# Shaping a nanobody against a DUF4258 domain-containing protein

The target, a DUF4258 domain-containing protein: MIYFQVKTPLGFFVSTTRAYWNRIITLKHPSMRGSEDNVQKTLSYPDEIRRSRQDKNVLLFYKRYGSIFICVVIRWHNNRGFIITTYKTTKIKEGESIWQK

The starting nanobody, numbered sequentially like the target: QVQLVESGGGVVQPGRSLRLSCAASGSDFSIIIGGWYRQAPGKQRELVASIRSHGGITNYADSVKGRFTISRDNSKNTMYLQMNSLKPEDTAVYYCYARVLYLSSSGDVSVDDYWGQGTQVTVSS

Here is the predicted structure of the unmutated complex.
């Protein structure tokens, strides 16, 4: 069951489920608890989109929020995206830039 | 495996309008950046207009602002350049450009730039 879905500036939709979001905030990145709105804004209005150098089916959406970025990591296939993970960071180190605002 | 085909060029008098079209074809692709460039004889190719979002973010060269409009029809994978109030200085070969996200033959996500062959626009009295 879809928890939320947003259209990106690249023209495809990205989604997550309640179960998978709960896995992110309990097991991977607890600091993202309650950040659903900012994750959705990062996907809809990113500052930069990068393609992962390590996994060719992965895109990284970055948006600055003051002194930090939110990164939303998605898997892209057949013109749809699914959130793999998301986190806050002070540095952007991964990926090849393919799109900037 | 994306092809861009331009149409709509021609010879027109100053002050008239033309609409260029760029149809993109292929399977399972998304145009993530689209644009029109032009090249006049003896000059470097220059950006005329770009569209960076799925229809939302546009930019224009100063020389064409207010006269040219870039748009796209996502249902047809087609980009347009509406050129109004044409001037002799607009005479050039116009090239369609797209940055495209797609699946390669190996199954990997690929990002590549594609160019059309160009269409001549001549503005002459």

All structures and outcomes here come from computation, so they are plausible predictions that no measurement has confirmed.

1. What does F29I/R99Y/V109Q do to the starting nanobody? These CDR1 and CDR3 residues have no known partners, because the model cannot place the start reliably on the target. Predicted binding is weaker. The variant's placement is also uncertain, so no contacts explain the drop.

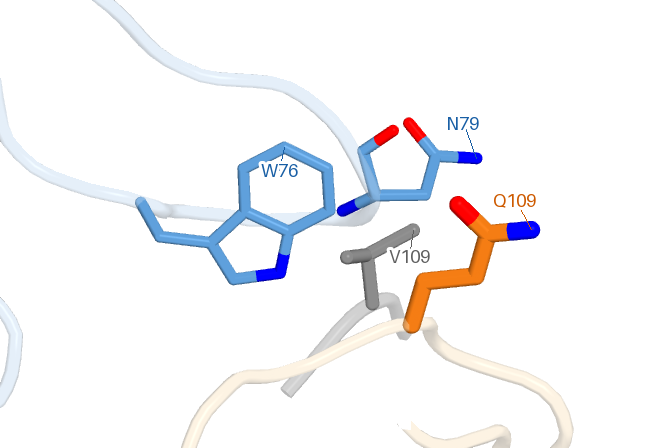
V109Q near target W76 and N79, old binder superposed, with the old side chain gray, the new one orange and target residues blue. Throughout, dashed lines are the polar contacts of just the one model drawn; the text counts only contacts that most of the models share.

2. How does I32M/I33T/Y102W/G107S compare? The parent is still the start, with no dependable contacts at these CDR1 and CDR3 positions. Predicted affinity falls. Again no clear binding mode emerges to suggest why.

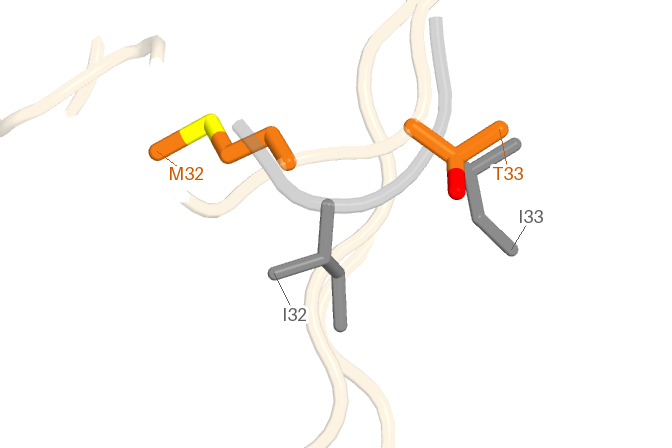
I32M and I33T, old binder superposed, with no target residue close enough to draw.

3. What about D108R/V109I? Neither CDR3 residue has an identifiable partner in the parent. The pair is predicted to strengthen binding and is carried forward. The nanobody now settles into place, with its R108 against target K56. Its I109 packs against target R51, N57, V58, L59 and W76, and hydrogen-bonds through its backbone to R51 and K56. Isoleucine's extra carbon may help fill this partly hydrophobic patch, though the two substitutions cannot be separated.

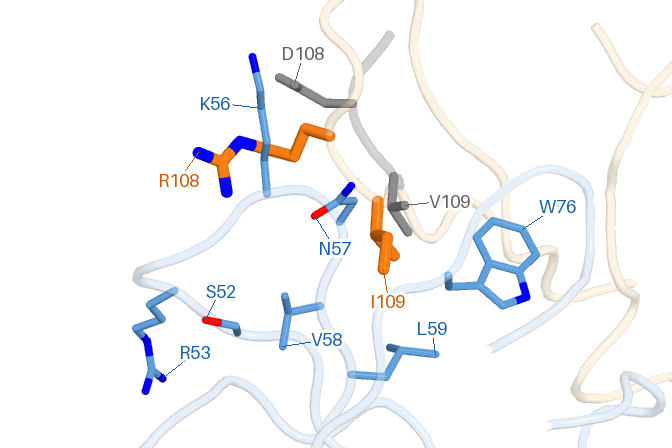
D108R and V109I with target residues including K56, N57, L59 and W76.

4. What follows from F29I/S53K? The nanobody's F29, in CDR1, grazes target N79, while S53, in CDR2, rests on target P9. Predicted affinity is lower, and the model loses track of where the nanobody sits. A long, charged lysine may fit poorly beside the proline, but F29I could also contribute.

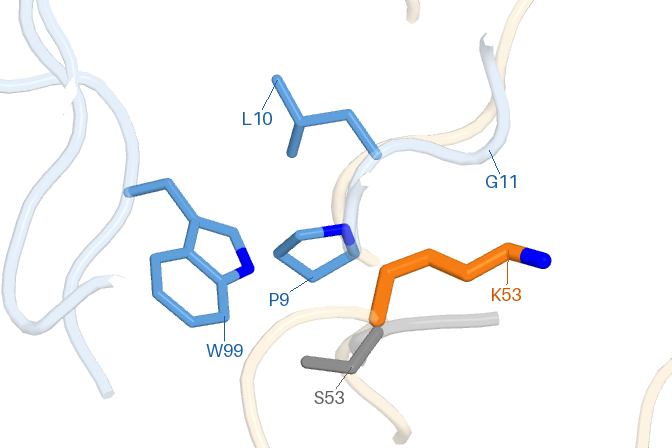
S53K superposed on the parent's pose, near target P9, L10, G11 and W99.

5. Does G107L change anything? This CDR3 glycine lightly touches target K56 and N57. Predicted binding is about the same, so the parent stays. Leucine keeps those light contacts and brushes target H77, apparently burying too little surface to matter.

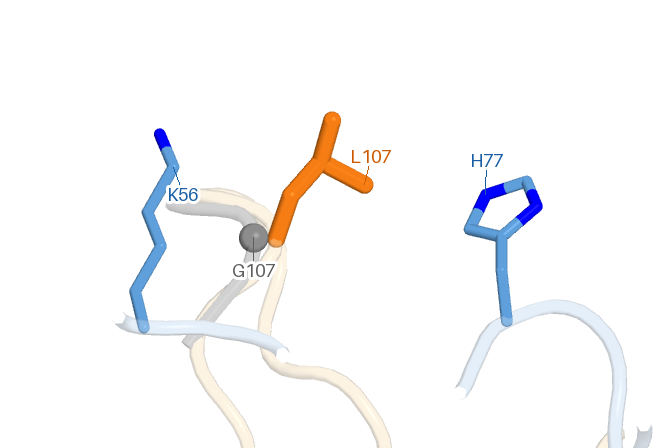
G107L beside target K56 and H77.

6. How does H54Y/L103F/S110W fare? In CDR2, H54 shares a backbone hydrogen bond with target P9 and packs against G11. In CDR3, L103 leans on target W76 and S110 skims R51. Predicted binding is much weaker, with no reliable placement. Three larger aromatic side chains may crowd the interface, though none can be singled out.

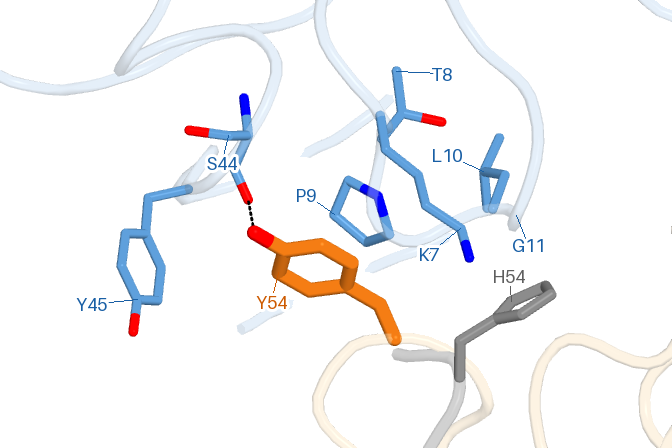
H54Y among target K7 to G11, S44 and Y45.

7. What is the effect of S53L/V111P? The parent's S53 sits against target P9, and its CDR3 residue V111 against target I98. Predicted affinity drops sharply, and the binding mode becomes uncertain. Leucine may be too bulky at 53, or proline may distort CDR3 by restricting its backbone.

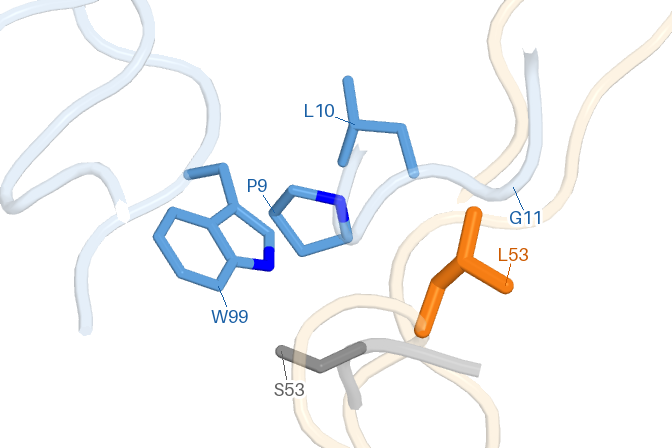
S53L superposed on the parent's pose, near target P9, L10, G11 and W99.

8. Where does I57V/L101D/Y102H lead? I57, in CDR2, just reaches target W99. In CDR3, L101 packs against target W76, which Y102 only grazes. The set is predicted to weaken binding greatly, leaving no settled complex. L101D is a plausible culprit, since it puts a charge where leucine met an aromatic ring, but it is not tested alone.

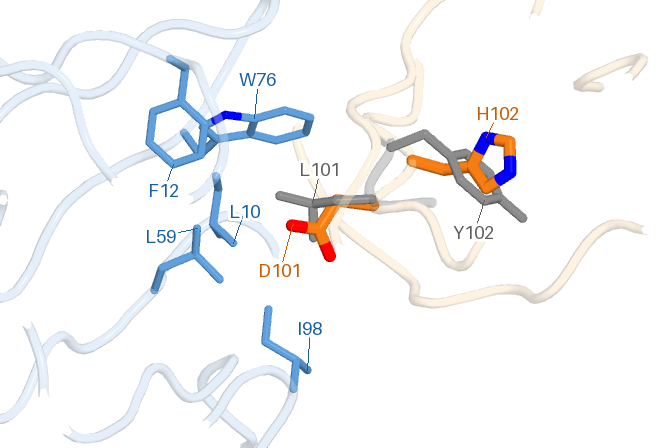
L101D and Y102H superposed on the parent's pose, near target L10, F12, L59, W76 and I98.

9. And L101Y/I109V? Both nanobody residues lie against target W76, and I109 also contacts R51 and the stretch from K56 to L59. Predicted affinity is far lower, and the placement is again unreliable. Tyrosine may overfill one site, or valine, the starting residue at 109, may underfill the other.

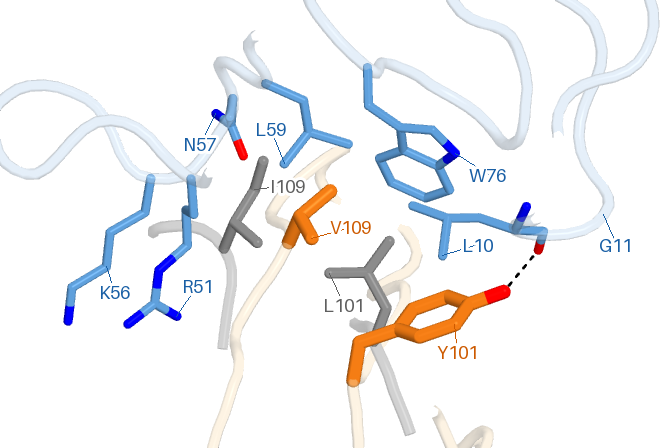
L101Y and I109V with target residues including L10, R51, L59 and W76.

10. What happens with L103R? The parent's leucine packs against target W76. Predicted binding is much stronger, and this variant becomes the parent. Arginine keeps that packing and adds hydrogen bonds to target N57 and the backbones of K56 and W76. It probably suits the site because its long stem can lie along the ring while its tip reaches several acceptors. Elsewhere, the nanobody's D28 gains contacts with target W76, N78 and N79, while R52 and H54 lose hydrogen bonds to target Q100 and P9, respectively, and R108 leaves K56.

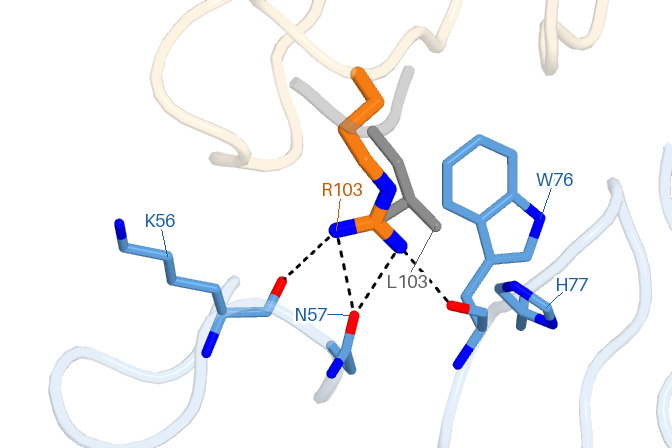
L103R with target K56, N57, W76 and H77.

11. What comes of H54Y/Y102L/S110V? The nanobody's H54 now packs against target T8, P9, S44 and Y45 and hydrogen-bonds to the S44 backbone. Y102 brushes target W76, and S110 hydrogen-bonds to target R51. Predicted affinity rises, and all three substitutions are kept. Y54 lies against target P9, Y45, W99 and K101, while L102 and V110 only graze W76 and R51. The nanobody's S53 regains target P9, but D28 leaves W76 and S106 loses a hydrogen bond to K56. New aromatic packing might offset the lost hydrogen bonds, though the contacts do not clearly explain the gain.

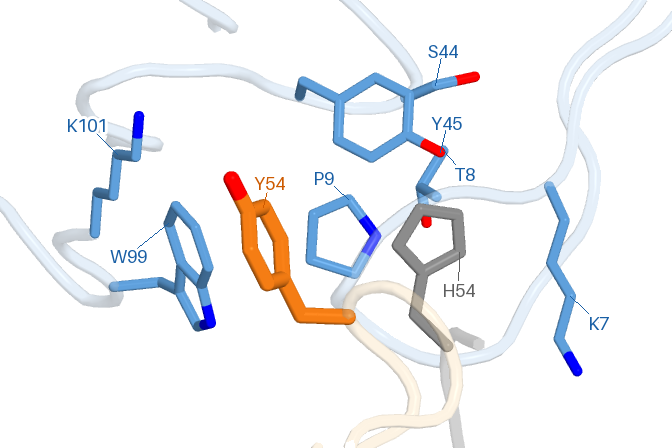
H54Y with target residues including P9, Y45, W99 and K101.

12. What does S53Y do on its own? The serine sits against target P9. Predicted binding is far weaker, and the model can no longer position the nanobody. Lysine and leucine here also accompanied losses, so this spot probably has room only for a small side chain.

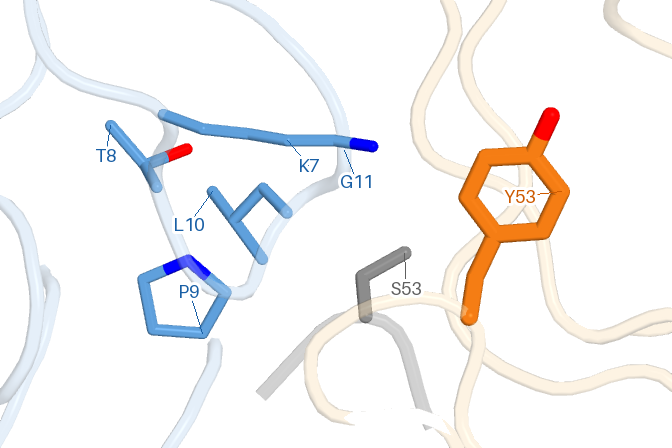
S53Y beside target K7 to G11.

13. How does Y54H/G55D/L102Q/V111I turn out? The parent's Y54 packs against target P9, Y45, W99 and K101, and neighboring G55 has no steady partner. L102 skims target W76, and V111 rests on I98. The combination is predicted to strengthen binding and becomes the parent. H54 hydrogen-bonds to the backbones of target K7 and S44, packing against both and against T8, P9 and Y45. The nanobody's S53 trades target P9 for a backbone hydrogen bond to K7, and S30 gains a bond to N79. D55, Q102 and I111 keep their predecessors' contact patterns. The added hydrogen bonds may explain the gain, but no single substitution can claim it.

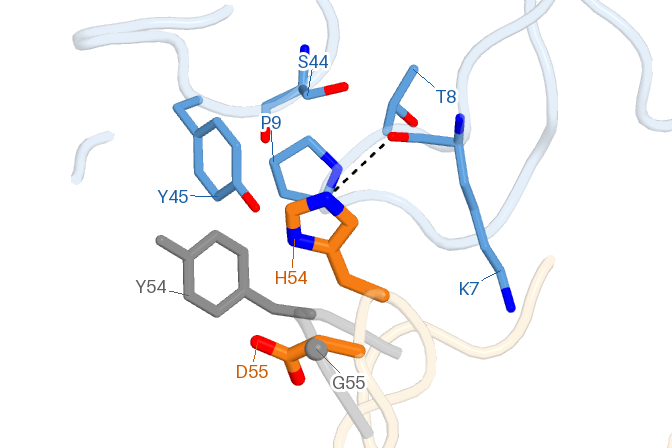
Y54H and G55D, old binder superposed, near target K7, T8, P9, S44 and Y45.

14. What about H54W? The histidine nestles among target K7, T8, P9, S44 and Y45, bonding to the K7 and S44 backbones. Predicted affinity falls. Tryptophan keeps the packing and the K7 bond but loses the one to S44, probably because its single ring nitrogen cannot bridge both sites.

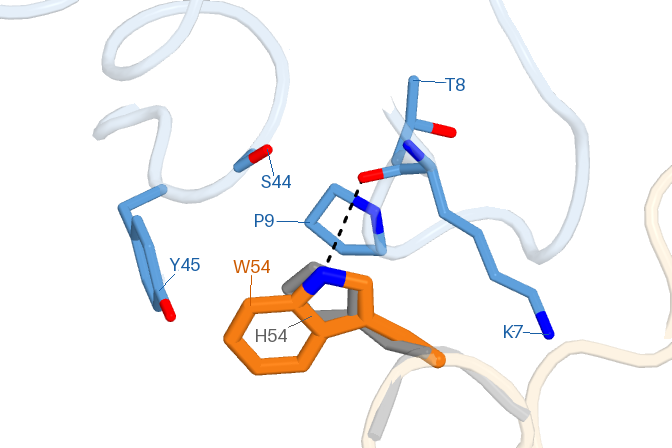
H54W among target K7, T8, P9, S44 and Y45.

15. What results from F29V/R103K/G107A/I111V? The parent's F29 backbone hydrogen-bonds to target N79, and R103 bonds to K56, N57 and W76. G107 grazes target K56, and I111 packs against I98. Predicted binding is weaker. V29 and A107 keep the old contacts, but V111 hardly reaches target I98. K103 retains the N57 bond and W76 packing while losing both bonds to the target's backbone. The nanobody's S30 also loses its N79 bond, although I109 gains packing against K56. Lysine's smaller bonding reach and valine's shorter side chain are both plausible causes.

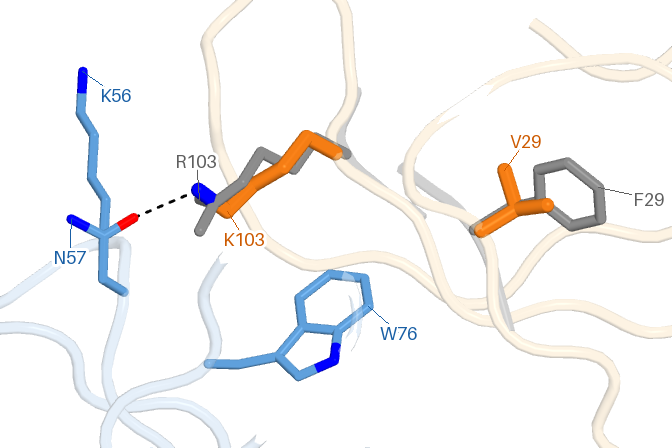
R103K and F29V with target K56, N57 and W76.

16. Does G34M make a difference? This CDR1 glycine makes no lasting contact with the target. Predicted affinity is essentially unchanged, and the parent stays. Methionine finds no partner either, which likely explains the indifference.

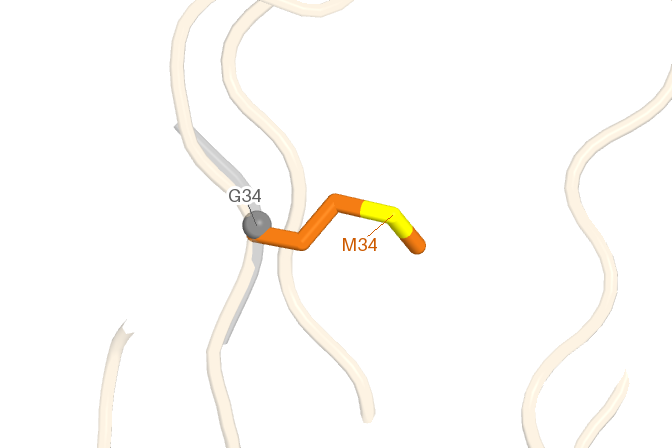
G34M, with no target residue close enough to draw.

The best design is variant 13, which carries G55D/Y102Q/L103R/D108R/V109I/S110V/V111I. Its modelled interface is confident, and its predicted binding is far stronger than the start's.

Its sequence: QVQLVESGGGVVQPGRSLRLSCAASGSDFSIIIGGWYRQAPGKQRELVASIRSHDGITNYADSVKGRFTISRDNSKNTMYLQMNSLKPEDTAVYYCYARVLQRSSSGRIVIDDYWGQGTQVTVSS

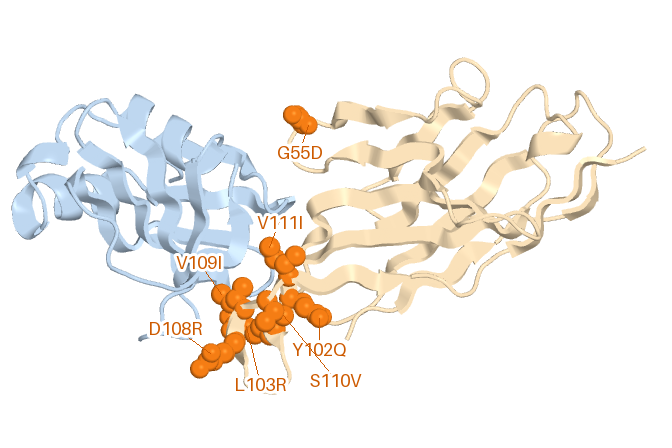
The whole final complex, target pale blue and nanobody pale orange, with side chains that differ from the start as orange spheres.

The predictions favor a CDR3 that combines hydrophobic packing with hydrogen bonds to the target's backbone. The clearest preference is arginine at nanobody position 103, lying on target W76 and bonding to K56, N57 and W76. Aliphatic side chains appear to suit the positions around it: L101 against target L10, F12 and W76, I109 against N57, L59 and W76, and I111 against I98.

In CDR2, the predictions favor a small residue at 53 and histidine over tryptophan at 54, bridging the backbones of target K7 and S44. In CDR1, S30 bonds to the backbone of target L10 to F12 and to N79, while I32 covers L10, though neither is tested alone.

The main thing to avoid is bulk at nanobody position 53. Aspartate or tyrosine at 101, valine at 109, proline at 111 and lysine at 103 are also suspect, although each was introduced only alongside other substitutions. Enlarging 34 or 107 brings no predicted gain. The nanobody's R108 and framework R72 remain near like charges on target R51 and K7, respectively, so more positive charge there is unlikely to help.